Mutating a minibinder against Pcc1

The target is the transcription factor Pcc1 from Ascodesmis nigricans. Its binding site combines a beta strand with a neighboring helical surface. A 63-residue minibinder pairs its first strand with the target's strand and lays its first helix across that surface. All structures and binding effects described here are computed, and none has been measured.

Target sequence: MSAFPHALTVNIPLPSPRLASILSESLAVDEELSPHVHRTFETDDSTLVVRYSATTARMLRVSTNGVFESIKTLLETFQELDVDVLEKDHDA

Starting binder: MISKEQIEKMFRAFAAIQEEIEKHEGAGEITITLQLEEGKPPTLIVRVEDEDEVKIIKINIYN

Structure prediction before any mutation:
């Protein structure tokens, strides 16, 4: 029996593979909020793939809310900063 | 670069996704795919898998 019987996958399209990768890496830096939730962040081309599993449906909802709020904050920040600086963090 | 319009559509979609998660709270596995197309409202493809049944629901998100 799975310890985390409630599974959710959310596929979120973004305008570029670069932005999807930036979000995936940024979200992955956050610590897991609870031992009742496991979450991973991956990309498939320009799509951010967020996978959750949780011990209860309530914990699944709580974790999803947190991730969505983080994405909202990151996207607003990137828009204000014009992400140019983040894309050119090396001499390429 | 992501536009304000794309961000607004995504935020509306996030709210709708939360509603779908609540609606299908008893399901074992849910897959939600957000579709964003220029000039169209956001669309969700919701796949709900229960014991021996799979449902696929398409939702258009207006305003």
């Amino acid at each position: 029996m799975s310890a985390f019987p409630h599974a959710l996958t959310v596929n979120i399209p973004l305008p570029s593979p670069r932005l999807a990768s930036i979000l995936s890496e940024s979200l992955a830096v956050d610590e897991e909020l609870s031992p009742h939730v496991h979450r991973t962040f991956e990309t498939d081309d320009s799509t951010l793939v967020v996978r959750y599993s949780a011990t209860t449906a309530r914990m699944l909802r709580v974790s999803t809310n947190g991730v969505f709020e983080s994405i909202k904050t990151l996207l607003e920040t990137f828009q204000e900063l014009d992400v140019d600086v983040l894309e050119k963090d090396h001499d390429a | 670069m992501i536009s304000k319009e794309q961000i607004e559509k995504m935020f509306r979609a996030f709210a709708a996704i939360q509603e779908e998660i609540e609606k299908h709270e008893g399901a074992g596995e849910i897959t939600i795919t957000l579709q964003l197309e220029e000039g169209k409202p956001p669309t969700l493809i919701v796949r709900v898998e229960d014991e021996d049944e799979v449902k696929i629901i398409k939702i258009n998100i207006y305003n």

Each variant carries mutations made on the template, meaning the best binder so far, which at first is the starting design.

The first variant is I17K/I21V/I32A/L36M. Binder Ile17 touches target Phe68, Ile21 meets target Leu8, Arg61 and Thr64, Ile32 lies against target Leu8, and Leu36 against target Pro13. The prediction flags a large loss of affinity. The binder shifts and all four side chains lose steady contact, although Ala32 keeps its backbone hydrogen bonds. Reduced hydrophobic packing is the likely cause, but no single mutation can be blamed.

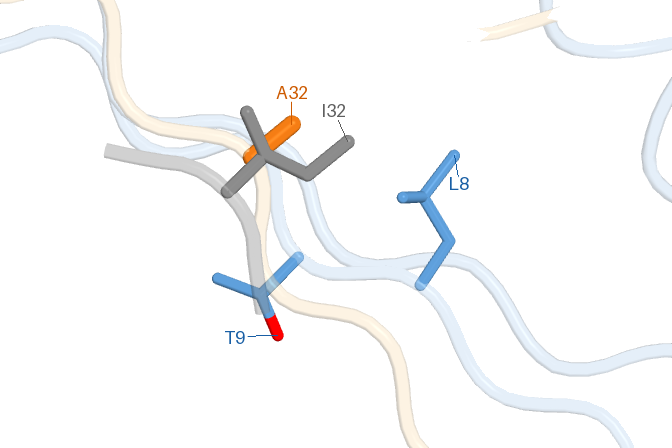
I32A is shown with target Leu8 and Thr9, with the old side chain gray, the new one orange and target residues blue. Each close-up shows one of several predicted models, with close polar atoms joined by dashes; a bond that most other predictions lack is treated as absent in the text.

F11N replaces a binder helix ring that rests on target Lys72 and Glu76. With this mutation, the variant is expected to roughly match the template. Asn11 still reaches target Lys72 but not Glu76, suggesting that the ring adds little. The template keeps Phe11.

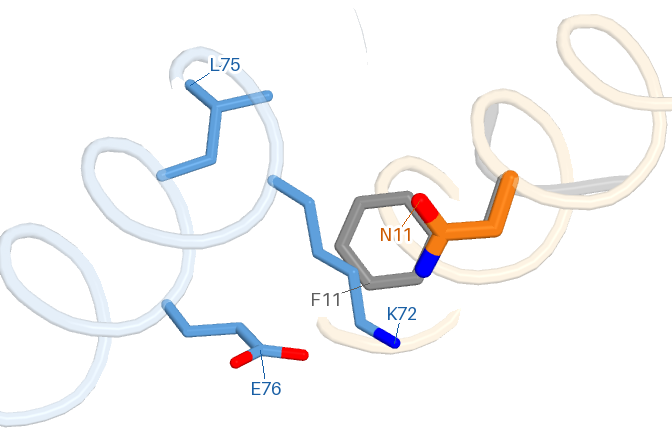
F11N is shown with target Lys72, Leu75 and Glu76.

T33V alters a binder strand residue that touches and hydrogen bonds to target Asn11. In terms of predicted binding, the variant is superior, and it becomes the template. Val33 gives up that bond and leans on target Thr9, while the binder's backbone gains hydrogen bonds to target His6 and Asn11. Valine favors strand conformations and may help the paired strands settle together.

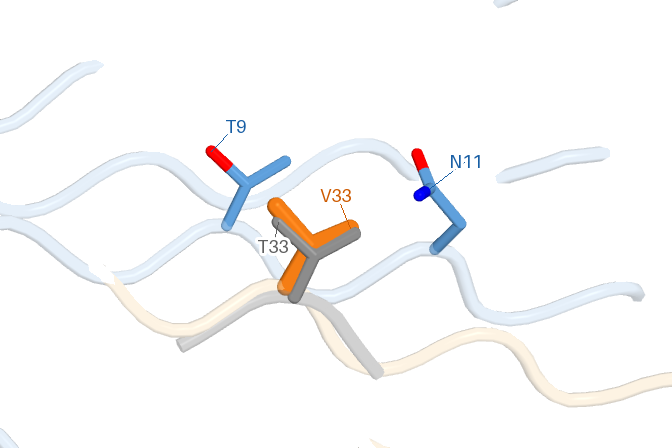
T33V is shown with target Thr9 and Asn11, the old binder overlaid on the new pose.

M1S changes the binder's first residue, which only grazes target Pro15. Relative to the template, it makes a better binder in the model and is carried forward. Ser1 contacts target Asp84, so a small polar residue may suit this acidic neighbor better than methionine does.

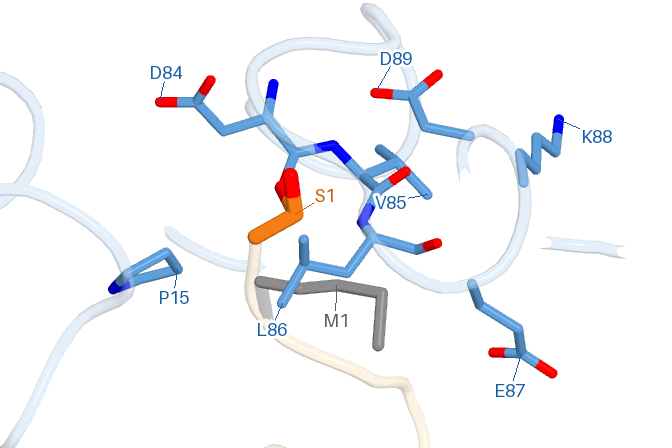
M1S is shown with target Pro15 and the stretch from Asp84 to Asp89.

Next comes S1P/M10I/F11H/Q18M. Binder Ser1 touches target Asp84, Met10 meets target Ile12, and Phe11 covers target Lys72 and Glu76. Binder Gln18 hydrogen bonds to target Thr64 and contacts Asn65 and Phe68. The variant brings no clear predicted gain or loss and is set aside. In a shifted pose, Met18 spreads over target Arg61, Thr64, Asn65 and Phe68, Ile10 moves to target Leu75, His11 retains only target Lys72, and Pro1 makes scant contact. New packing may offset what is lost.

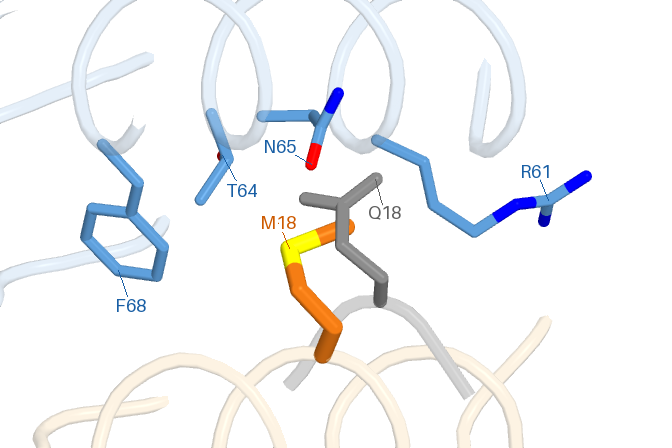
Q18M is shown with target Arg61, Thr64, Asn65 and Phe68.

I17F enlarges a binder helix residue lying against target Leu8 and Phe68. This mutation greatly weakens predicted affinity. Phe17 keeps only the target Phe68 contact, and binder Met10 loses target Ile12. The ring probably fits this space poorly, even though it is hydrophobic like isoleucine.

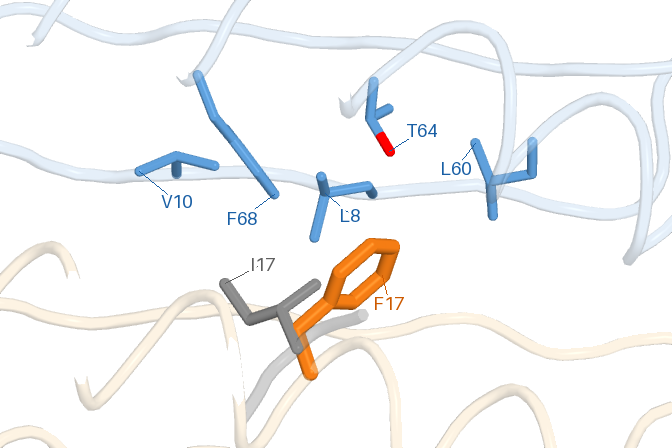
I17F is shown with target Leu8, Val10, Leu60, Thr64 and Phe68.

E25V/G28Y/I30D/V33L spans the binder's strand and the preceding loop. Binder Glu25 touches target Ala57 and forms a salt bridge with target Arg61, Gly28 skims the target's N-terminal end, Ile30 pairs through its backbone with target Ala7, and Val33 contacts target Thr9. The prediction signals a steep fall in affinity. The variant cannot be placed reliably on the target, so contacts offer no explanation. One possibility is that Asp30, charged and a poor strand former, disrupts the pairing.

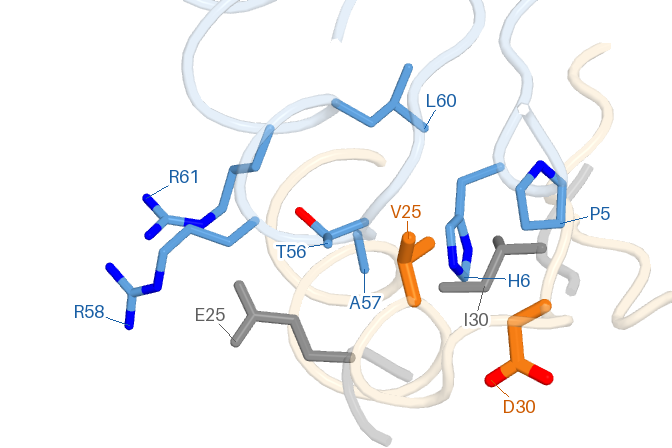
E25V and I30D are overlaid on the earlier pose, with target residues including Pro5, His6, Ala57 and Arg61.

F11Y adds a hydroxyl to the binder ring beside target Lys72 and Glu76. If it is made, binding is expected to stay about level, so the template is unchanged. Tyr11 touches target Lys72 and hydrogen bonds to Glu76. That bond may merely replace bonds to water, and this position again appears tolerant.

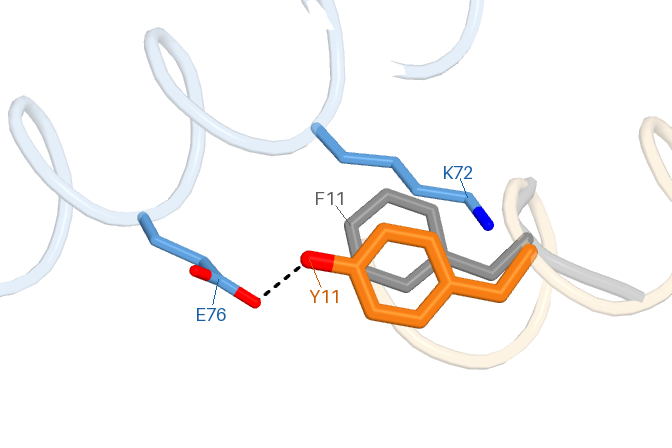
F11Y is shown with target Lys72 and Glu76.

Q18E/E22K/E25L/G28R redistributes charge. Binder Gln18 contacts target Thr64, Asn65 and Phe68, Glu22 brushes target Arg61, Glu25 forms the salt bridge to that arginine, and Gly28 makes only faint contact. For binding, the variant is predicted to be on par with the template, which stays. The pose moves: Glu18 retains only target Phe68, Lys22 and Leu25 lie against target Arg61, and the Arg28 backbone pairs with target Ala7. The salt bridge seems replaceable, at least alongside these other changes.

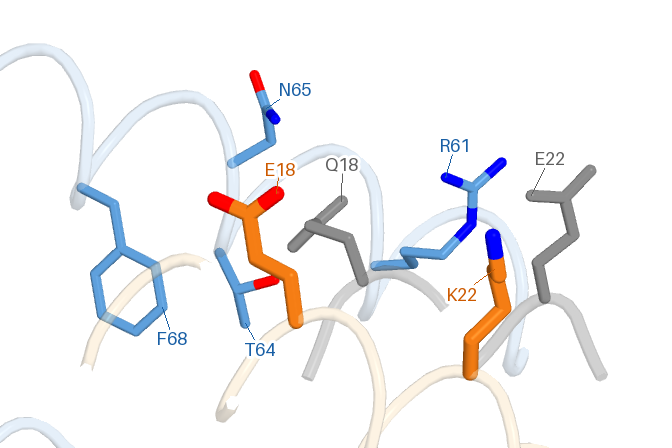
Q18E and E22K are shown with target Arg61, Thr64, Asn65 and Phe68.

F14Y puts a hydroxyl on the binder helix ring that meets target Phe68 and Ile71. Compared with the template, the variant is modelled as a poorer binder. Tyr14 keeps target Phe68 and hydrogen bonds to Asn65 but leaves Ile71, while binder Gln18 loses its packing against target Asn65 and Phe68. The hydroxyl may draw the ring away from a nonpolar seat in search of a partner.

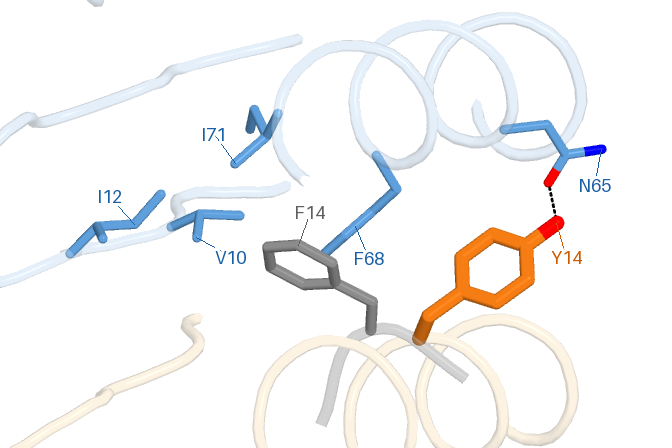
F14Y is shown with target Val10, Ile12, Asn65, Phe68 and Ile71.

L36R places a charge in a binder loop, where leucine touches target Ile12 and Pro13. The variant is predicted to bind worse and is dropped. Arg36 keeps only target Pro13, the binder shifts, and its Met10 also loses target Ile12. This nonpolar patch probably suits leucine better than a long, charged side chain.

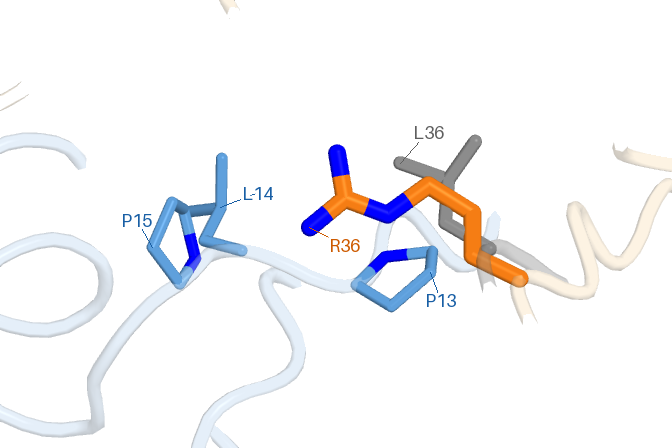
L36R is shown with target Pro13, Leu14 and Pro15, the old binder overlaid on the new pose.

F14L substitutes a smaller aliphatic group for the binder ring against target Phe68 and Ile71. Computed affinity weakens sharply. Leu14 touches target Phe68 and Lys72 but misses Ile71, and binder Leu36 loses target Ile12. Hydrophobicity alone seems insufficient here, and the ring's shape and reach probably matter too.

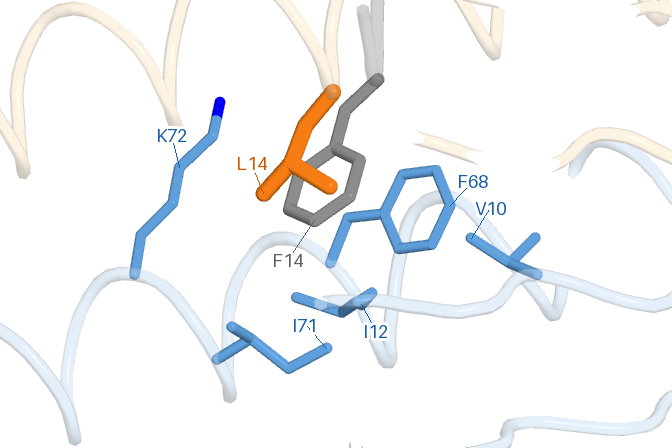
F14L is shown with target Val10, Ile12, Phe68, Ile71 and Lys72.

I21L/G28S/T31I/L34I changes both helix and strand. Binder Ile21 contacts target Ala57, Leu60 and Arg61, while Gly28 and Thr31 hardly engage the target. Binder Leu34 touches target Val10 and makes backbone bonds with target Thr9 and Asn11. The prediction flags an affinity gain, and all four mutations enter the template. Leu21 lies against target Leu8, Arg61 and Thr64, the Ser28 backbone pairs with target Ala7, Ile31 covers target Thr9, and Ile34 reaches target Pro13 while staying bonded to Asn11. A better fit along the strand and at the helix end is plausible, though individual contributions cannot be separated.

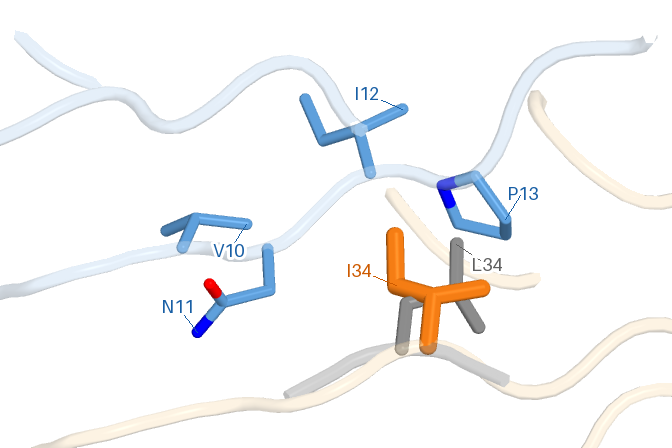
L34I is shown with target Val10, Asn11, Ile12 and Pro13, the old binder overlaid on the new pose.

F14R replaces the binder ring that now contacts target Ile12, Phe68, Ile71 and Lys72. Should it go ahead, the template is expected to remain the better binder. Arg14 gains a hydrogen bond to target Asn65 and a salt bridge with Glu69, but keeps only Phe68 among the old partners. These polar links apparently fail to repay the lost nonpolar packing.

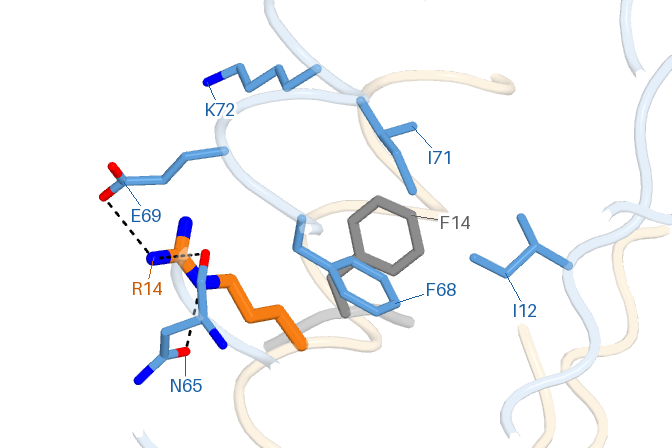
F14R is shown with target Ile12, Asn65, Phe68, Glu69, Ile71 and Lys72.

A27K lengthens a binder loop residue whose backbone hydrogen bonds to target His6. In modelled binding it is about equal to the template and is not retained. Lys27 touches target Pro5, and binder Gly26 takes over the bond to target His6. The loop seems able to exchange one contact for another.

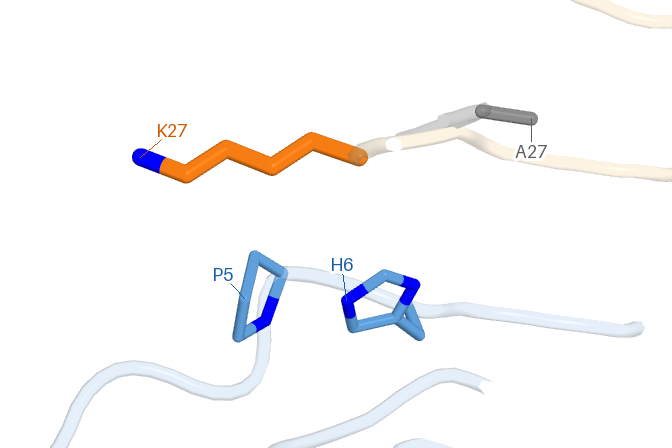
A27K is shown with target Pro5 and His6, the old binder overlaid on the new pose.

F11Y/I17Y/L21F/I32V adds bulk to the binder's helix and trims its strand. Binder Phe11 meets target Lys72 and Glu76, Ile17 meets target Phe68, Leu21 touches target Leu8, Arg61 and Thr64, and Ile32 rests on target Leu8. Relative to the template, this is predicted to be a far poorer binder. Tyr17 hydrogen bonds to target Thr64 and Phe21 moves toward target Ala57 and Leu60. In the shifted pose, Val32 pairs with target Ala7 and Thr9 instead of Thr9 and Asn11, and binder Met10 and Phe14 lose target Ile12. Crowding at binder position 17 would agree with I17F, but the other mutations may contribute.

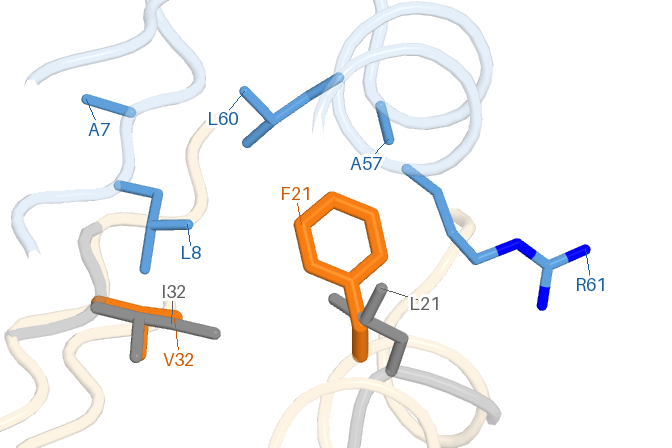
I32V and L21F are shown with target Ala7, Leu8, Ala57, Leu60 and Arg61, the old binder overlaid on the new pose.

E22K reverses the charge of a binder helix residue touching target Arg61. The variant shows essentially no computed gain or loss, and Glu22 stays. Lys22 touches the same arginine, suggesting that this contact depends little on charge.

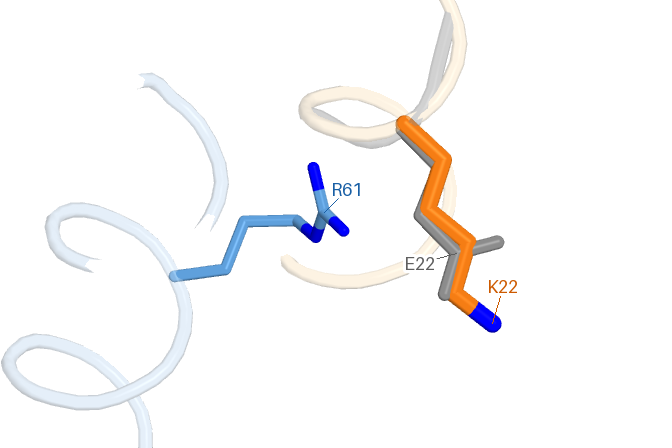
E22K is shown with target Arg61.

S1M/Q6M/I17A/I30V introduces two methionines and shortens two isoleucines. Binder Ser1 and Gln6 lightly brush target Pro15, Ile17 contacts target Phe68, and Ile30 touches target Leu8 while pairing with Ala7 and Thr9. These mutations greatly weaken predicted affinity. Met1 remains marginal, Met6 reaches target Pro15 and Leu75, and Ala17 and Val30 keep their partners. However, binder Ile2 trades target Pro15 and Leu75 for Phe78, and binder Leu21 loses target Thor64. The contacts do not fully explain so large a loss, though alanine may leave position 17 underfilled.

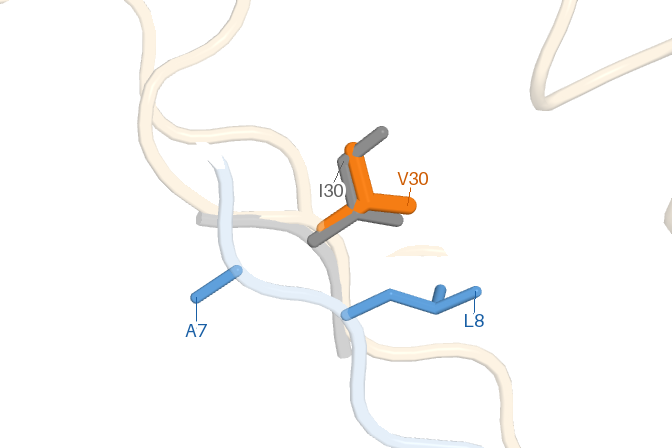
I30V is shown with target Ala7 and Leu8.

The best design overall carries M1S/I21L/G28S/T31I/T33V/L34I. It is predicted to bind far better than the starting design, and its interface is modelled with confidence.

Final binder: SISKEQIEKMFRAFAAIQEELEKHEGASEIIIVIQLEEGKPPTLIVRVEDEDEVKIIKINIYN

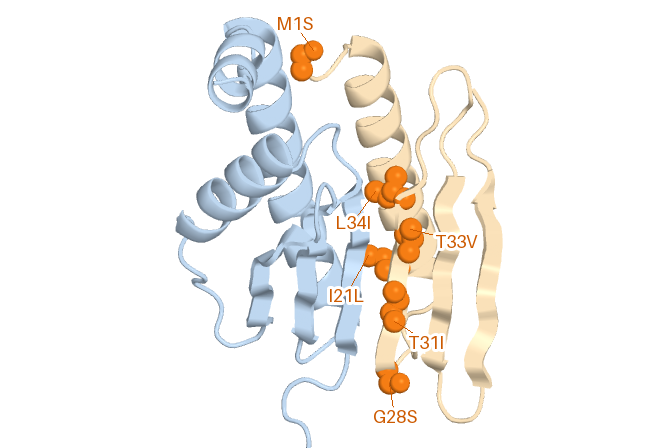
The final complex is shown with the target pale blue, the binder pale orange and side chains that differ from the start as orange spheres.

The predictions favor a binder whose strand pairs with the backbone of target Ala7, Thr9 and Asn11 while its helix covers the adjacent nonpolar surface. On that helix, the clearest preferences are Phe14, against target Ile12, Phe68 and Ile71, and Ile17, against target Phe68. The favored strand has beta-branched hydrophobic residues from position 30 to 34, with Leu36 beyond it against target Pro13. Binder Val33 and Ser1 each improve predicted binding alone, whereas Leu21, Ser28, Ile31 and Ile34 are supported only as a group.

Binder positions 11, 22 and 27 tolerate the single substitutions tried. The predictions argue against tyrosine, leucine or arginine at binder position 14, an aromatic ring at 17 and arginine at 36, and less directly against shrinking or charging Ile17, Ile30 or Ile32. They favor preserving well-fitted nonpolar packing over trading it for an extra hydrogen bond or salt bridge.